The target is a cupin domain-containing protein from Gammaproteobacteria.

Target sequence: MPVVSIRSLLTGSVIFGLGTVTGLMAQLPSDSANRVELHRAELSGAEHMEMIISSAEYQPGELLRRHSHHGLEAVYIVQGAEVQAPDKAPMTLATGASLLNLRDIPHGGFIIAGDQPLKIFTVHVVDKSAPLYQFTDR

Starting binder sequence: MKLTAKELAKIVAEAYGLSEDEKAEVRLVLEHVVKKPKKINFFINVIKDFAGLSEEEARELVEEMLELVER

Predicted structure:
Amino acid sequence: MPVVSIRSLLTGSVIFGLGTVTGLMAQLPSDSANRVELHRAELSGAEHMEMIISSAEYQPGELLRRHSHHGLEAVYIVQGAEVQAPDKAPMTLATGASLLNLRDIPHGGFIIAGDQPLKIFTVHVVDKSAPLYQFTDR
Amino acid sequence: MKLTAKELAKIVAEAYGLSEDEKAEVRLVLEHVVKKPKKINFFINVIKDFAGLSEEEARELVEEMLELVER
């Protein structure tokens, strides 16, 4: 639990040398505090899979943490916003656009860079027995 | 002394075992908060979640980073 001072790290003087890093399951239940699950159902004929339908809203300055899923995610942009990924110029996610995030392919990893919140509608079709979010390995 | 956001993100990533993606995201959010200080709470939440700290611990670290960062 001790907070490691940046100044102490610069001098190389972390005395107790704790590997206090915790990745406690990333503890994030989703990619946003404002995600609302709307529907969930098993797939007929593929009962190891489930469909999860959600809405989500991301506020200006909020990070959408980079992650992947054990299945597909379809995204419809209900309200577009300016977004910015590391080392990239800001770009627009346009209202009315759609995206498909493929199984195990990382996506996200951007902030809402402008003044308008991003609002999305999502459908995940994923393995029922796995966590919905897989954050990047440490 | 002052440090770049890149250097600060590297230091934090090494101290807390962050991934390359997490390091890049820390840098990104730090750069944004430097320009828009009202958004500090989003950065505190990122540090809390990525480093596994309490809110108070994350706030202390973020405040030190903002003290040291080049403007």
């Amino acid at each position: 639990m001790p907070v490691v001072s940046i100044r102490s790290l610069l001098t190389g003087s972390v005395i107790f040398g704790l590997g206090t890093v915790t990745g406690l399951m990333a503890q994030l239940p989703s990619d946003s505090a404002n995600r609302v699950e709307l529907h969930r159902a098993e797939l007929s004929g593929a009962e190891h899979m489930e469909m999860i339908i959600s809405s989500a809203e991301y506020q200006p300055g909020e990070l959408l943490r980079r992650h992947s899923h054990h299945g597909l995610e379809a995204v419809y942009i209900v309200q577009g916003a300016e977004v910015q990924a590391p080392d990239k110029a800001p770009m627009t996610l346009a209202t009315g656009a759609s995206l498909l995030n493929l199984r195990d392919i990382p996506h996200g990893g951007f902030i809402i860079a402008g003044d308008q919140p991003l609002k999305i509608f999502t459908v995940h079709v994923v393995d029922k027995s796995a966590p919905l979010y897989q954050f990047t390995d440490r | 002394m002052k440090l770049t956001a890149k250097e600060l993100a590297k230091i934090v990533a090494e101290a807390y075992g962050l991934s390359e993606d997490e390091k890049a995201e820390v840098r990104l959010v730090l750069e944004h908060v430097v320009k828009k200080p009202k958004k500090i709470n989003f950065f505190i939440n990122v540090i809390k979640d990525f480093a596994g700290l309490s809110e108070e611990e994350a706030r202390e670290l973020v405040e030190e980073m903002l003290e040291l960062v080049e403007r």

All structures and outcomes described here are model predictions, plausible but not verified by measurement.

The first candidate carried the binder mutations A15I and E64Q, and its predicted affinity was much lower. A15, in helix 1, had only grazed target L9, whereas E64, in helix 4, had hydrogen-bonded to target S5 and the backbone of I6 and R7, and formed a salt bridge with R7. Losing that charge may have hurt, but no reliable complex emerged to show it.

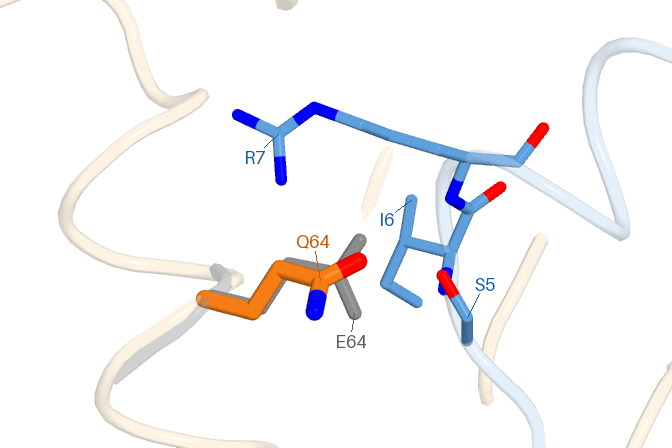
E64Q overlaid on the earlier pose near target S5, I6 and R7, with the old side chain gray, the new one orange and target residues blue. These views use one predicted model apiece and draw its polar contacts as dashes; the discussion ignores those that don't recur across predictions.

E22L with A24E, both in helix 2, was computed to be strongly unfavorable. E22 had paired with target R65 and R138, which leucine cannot do, and A24 had rested on target P86, close to the acidic D87, an awkward place for glutamate. Either could explain why the model found no convincing placement.

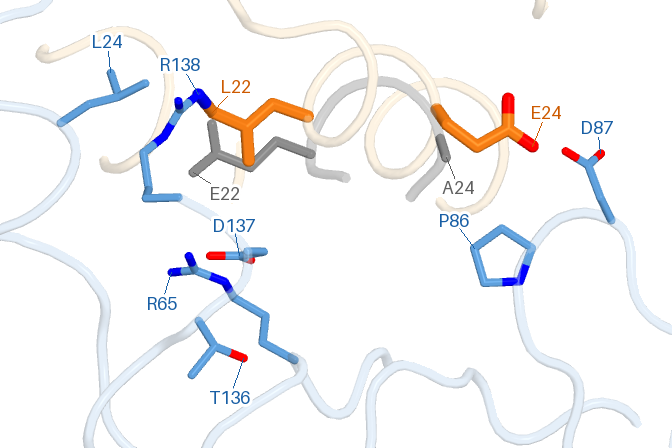
E22L and A24E with target R65, P86, D87 and R138.

Combining L28V and K39G gave what was expected to be a far weaker binder. L28, in helix 2, had nestled among target Q84, A85, P86, F110 and I111, while the loop residue K39 held target P60. The binder adopted another pose, with V28 making no lasting contact and the G39 backbone bonding to target S98. Valine may have been too short to fill the leucine's site.

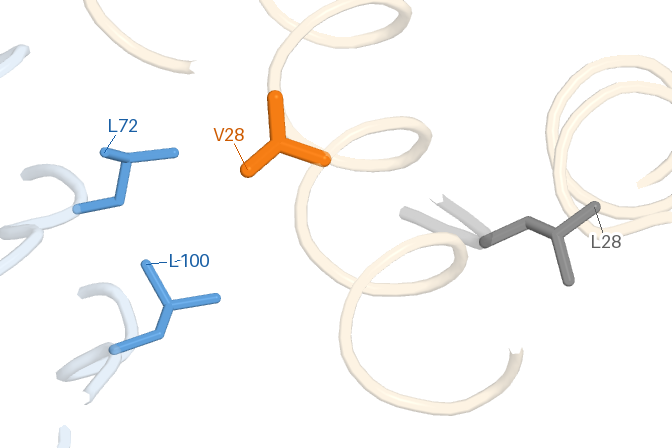
L28V near target L72 and L100, with the old binder overlaid on the new pose.

With L3M and E64F, predicted affinity fell sharply. L3, near the binder's N-terminus, had leaned on target L10. A phenylalanine side chain at 64 could supply none of the glutamate's polar bonds, a plausible cost, although the complex was too uncertain to interpret.

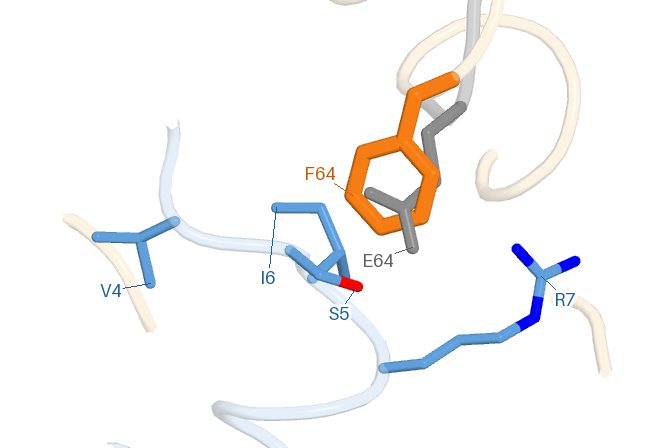
E64F overlaid on the earlier pose beside target V4, S5, I6 and R7.

F42N and D49E, both in helix 3, were together computed to be favorable. F42 had lain against target Q59, G61 and E62; the smaller asparagine stayed against G61 and hydrogen-bonded to its backbone. D49 had touched target L28, while the longer glutamate met target P29 and reached R65 for a salt bridge. These polar bonds probably outweighed the lost packing, including that of binder M65 on target I6. Both mutations were carried forward in the best design so far.

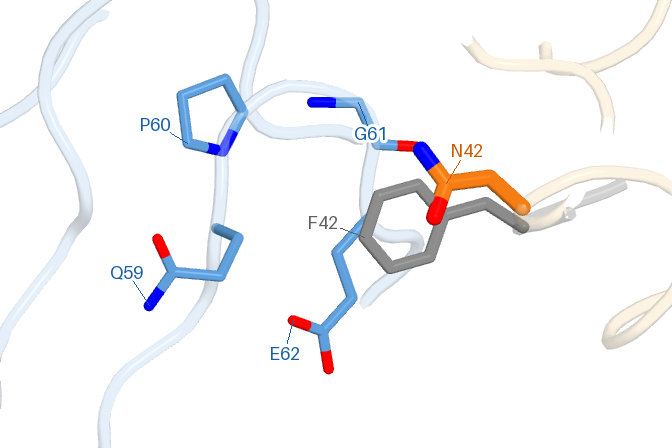
F42N with target Q59, P60, G61 and E62.

Adding D21L and E57S made predicted affinity much lower. D21, in helix 2, had a salt bridge to target R66 and a hydrogen bond to T136; leucine kept only nonpolar contact with R66. In helix 4, serine scarcely reached target V3, against which E57 had packed. The lost polar bonds seem the likelier cause.

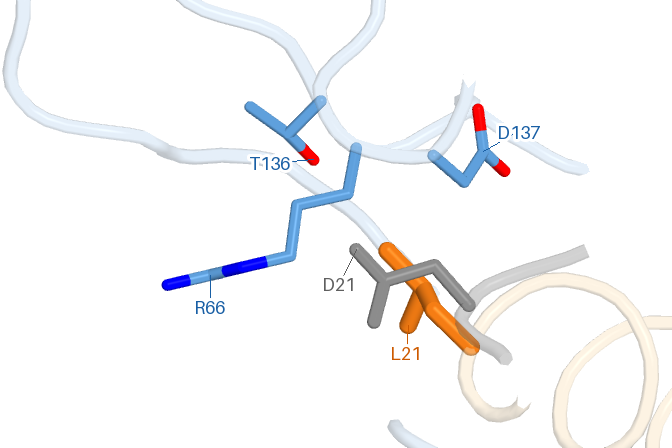
D21L with target R66, T136 and D137.

The candidate with F50W and E64W was expected to bind far more weakly. F50, in helix 3, had packed against target L63 and R65, its backbone bonding to R138. Tryptophan might have crowded that site or disrupted the hydrogen bonds at 64, but the binder could not be placed with confidence.

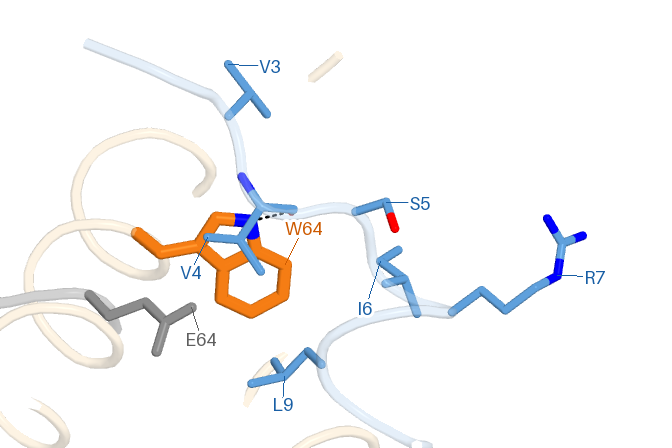
E64W with target residues V3 through R7 and L9.

L61W plus E64S, both in helix 4, was computed to be highly unfavorable. L61 had covered target V3 and I6, and E64 had bonded to target S5, I6 and R7. In a shifted pose, W61 merely brushed target S13 and S64 target L9, and binder E67 lost its salt bridge to target R7. The helix had apparently lost its register on the target's N-terminal segment.

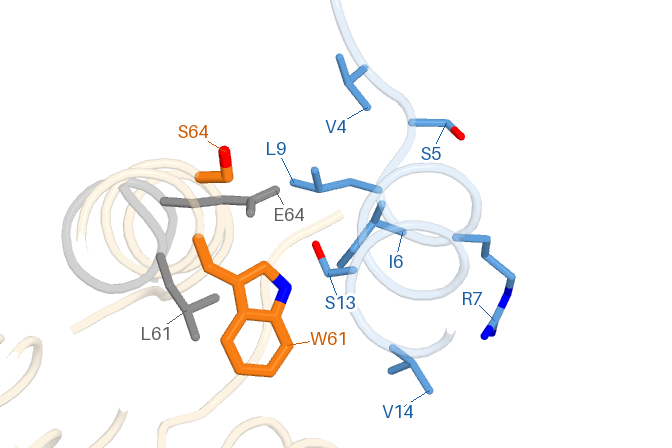
E64S and L61W with target S5, I6, R7, L9 and S13.

For R27K with K39H, predicted affinity was higher. In helix 2, lysine preserved the salt bridge to target D87. K39 had by now been only skimming target P60, whereas histidine packed against both P60 and G61, a flat ring perhaps suiting this compact turn. Binder E49 also gained packing on target R65, and binder M65 regained target I6. The contacts pointed toward H39, though it was not tested alone. This became the best design so far, the base for subsequent candidates.

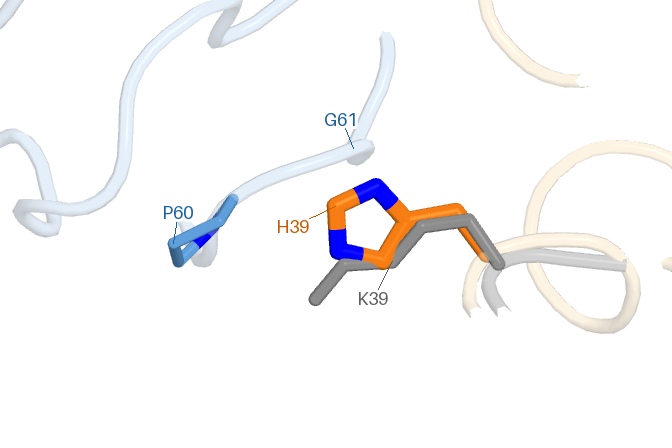
K39H with target P60 and G61.

A51F and V62A left predicted affinity essentially unchanged. Neither position, in helices 3 and 4 respectively, made persistent target contact before or after, which probably explains the tolerance. Contacts elsewhere shifted a little, and the pair was not kept.

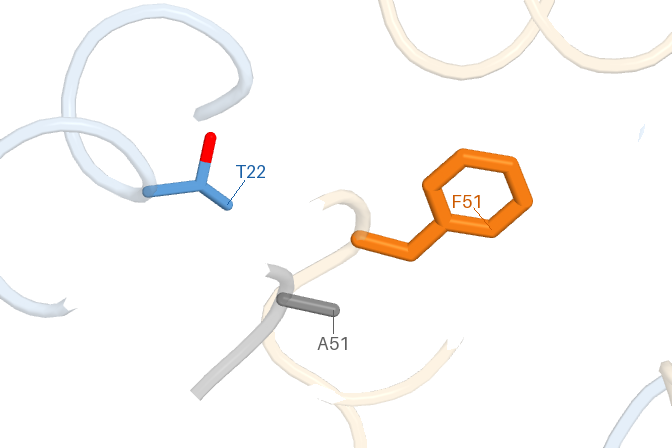
A51F with target T22.

S19D together with H32V was computed to be unfavorable. The loop residue S19 had rested on target R138, and aspartate made only glancing contact with T136, D137 and R138, possibly repelled by D137. H32, in helix 2, had spanned target I111 and A113, but valine reached only I111. Binder K36 also lost its salt bridge to target D115.

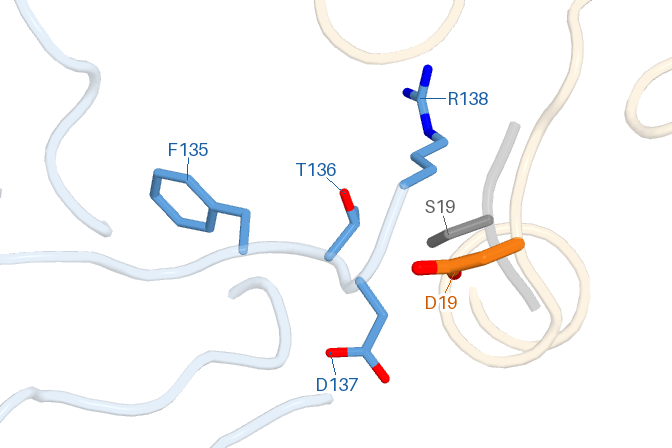
S19D with target F135, T136, D137 and R138.

A weaker binder was expected from Y16F and N42A. At 16, in helix 1, both aromatic residues touched the target only lightly, around V4. Alanine at 42 still sat against target G61 but gave up the asparagine's hydrogen bonds to the P60 and G61 backbone. That is the more direct explanation, although binder E64 also lost its bond to target S5.

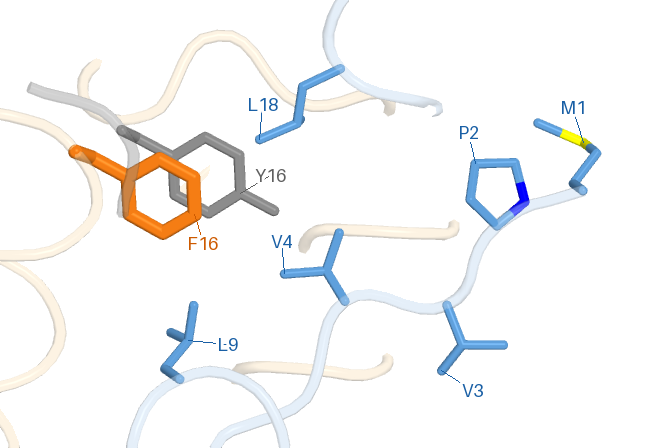
Y16F with target M1 through V4, L9 and L18.

Predicted affinity was lower with L3I and E22Q. Isoleucine packed on target L10 more fully than L3 had, though binder M1 lost that contact. Glutamine at 22 gave up both salt bridges, to target R65 and R138, and hardly engaged anything. Since it is nearly the same shape as glutamate, charge was probably what this site needed.

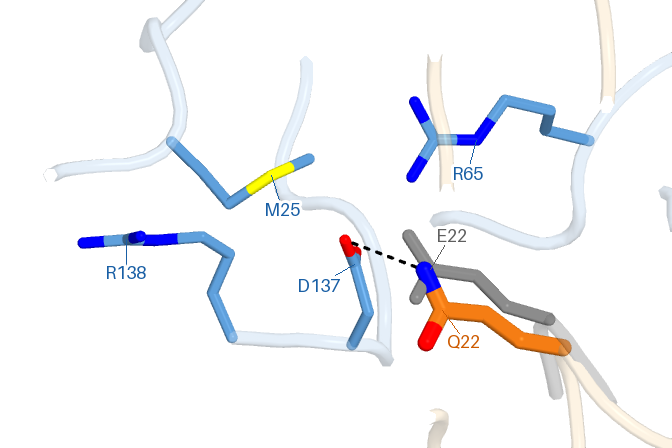
E22Q with target M25, R65, D137 and R138.

D21E paired with N42A was computed to be very unfavorable, and no dependable pose was found. The hydrogen bonds of N42 were again removed, while the acid that had linked target R66 and T136 grew by one carbon. The drop exceeded that of the previous N42A candidate, suggesting that length mattered at 21 as well as charge.

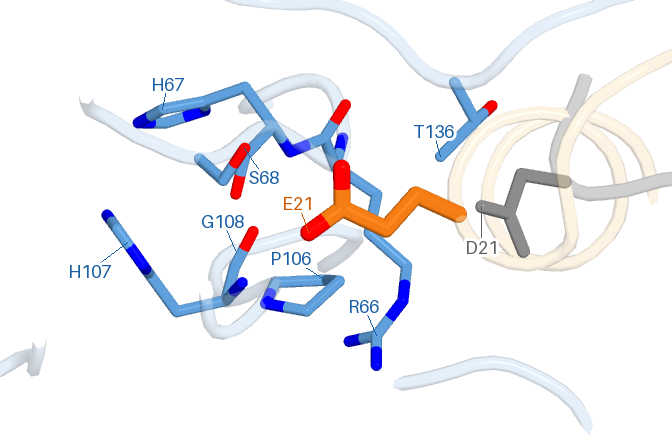
D21E overlaid on the earlier pose near target R66, H67 and T136.

The mutations E22V and L68F were expected to weaken binding. Valine traded the salt bridges with target R65 and R138 for packing against D137. At the end of helix 4, phenylalanine kept the leucine's contacts with target I6 and R7 and added L10, but binder M65 lost target I6 and binder E64 its bond to target S5. The extra nonpolar contact apparently did not repay these losses.

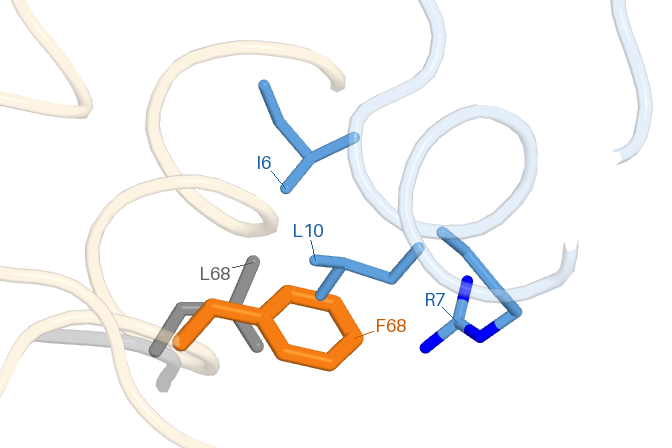
L68F with target I6, R7 and L10.

With E25D and L28Y, both in helix 2, predicted affinity was far lower. E25 had lain along target L63 and hydrogen-bonded to the R66 backbone, which aspartate might not reach. Tyrosine may have been too bulky for the leucine's site between target P86 and I111. Without a credible complex, these remained conjectures.

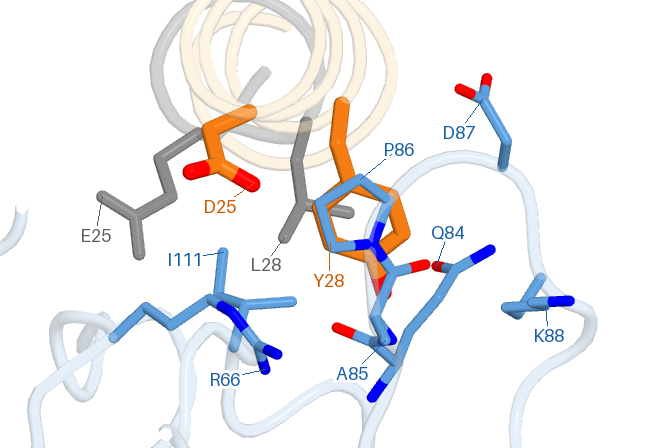
L28Y and E25D overlaid on the earlier pose near target R66, Q84, P86 and I111.

G17Y with E64K was computed to be strongly unfavorable. The loop residue G17 had been just within reach of target R138, and lysine at 64 put a positive charge where glutamate had paired with target R7. The binder shifted, leaving neither new residue in stable contact and separating binder K36 from target A113 and D115. Repulsion from R7 plausibly contributed.

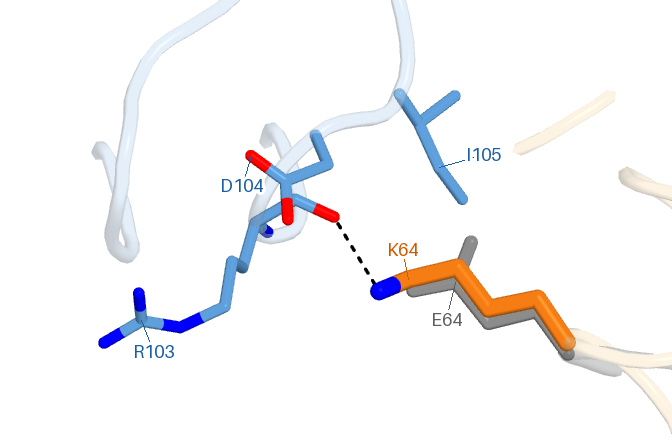
E64K near target R103, D104 and I105, with the old binder overlaid on the new pose.

L18F and H39A, both in loops, gave a candidate expected to be a much weaker binder. L18 had only a marginal contact with target R138, and alanine removed the ring that had covered target P60 and G61. The model could not settle on a complex, so the lost ring could not be weighed against the added bulk at 18.

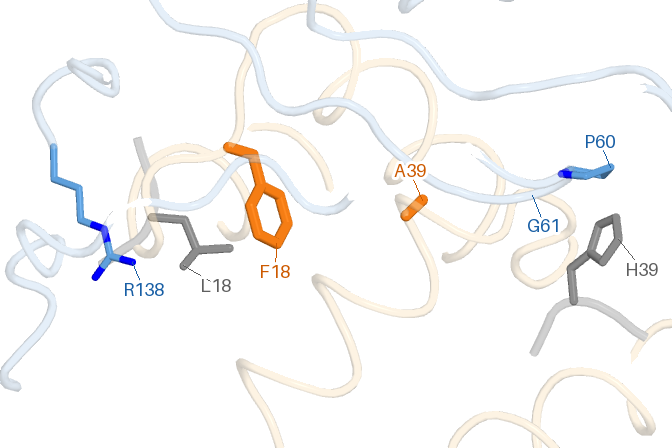
L18F and H39A overlaid on the earlier pose with target P60, G61 and R138.

The best design overall combined R27K, K39H, F42N and D49E. Its predicted affinity was much higher than that of the starting binder, and its interface was modelled with confidence.

Final binder sequence: MKLTAKELAKIVAEAYGLSEDEKAEVKLVLEHVVKKPKHINNFINVIKEFAGLSEEEARELVEEMLELVER

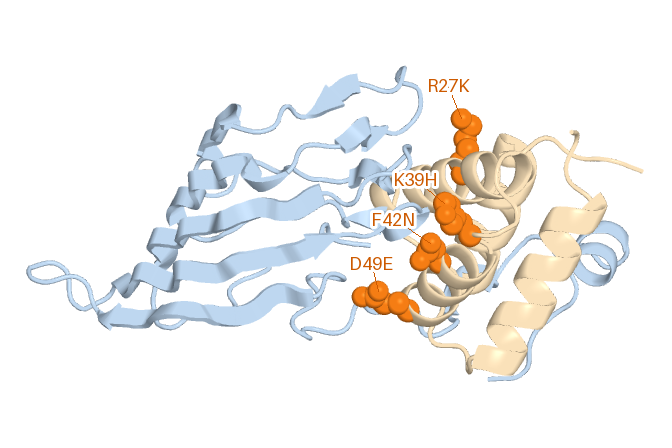
The final complex, with the target pale blue, the binder pale orange and side chains that differ from the start shown as orange spheres.

Because mutations came in pairs, the preferences of single positions remain inferences. The predictions favored acidic binder residues facing the target's arginines: aspartate at 21 for R66, and glutamate at 22 for R65 and R138, at 49 for R65, and at 64 and 67 for R7. Basic residues at binder positions 27 and 36 complemented target D87 and D115. Exposed target backbone was best met by polar side chains: binder N42 at P60 and G61, with H39 packing alongside, binder E25 at R66, and binder E64 at I6 and R7.

Among the nonpolar contacts, the predictions favored keeping binder L28 between target P86 and I111, and binder F50, with V29 and V46, over target L63. Binder I11, L61, M65 and L68 covered target I6. The changes to avoid were removing the charge at binder positions 21, 22 or 64, altering the reach of the acids at 21 and 25, resizing L28, stripping 39 or 42 down to alanine, and putting tryptophan at 50 or 61. Every candidate that replaced E64 had a much lower predicted affinity.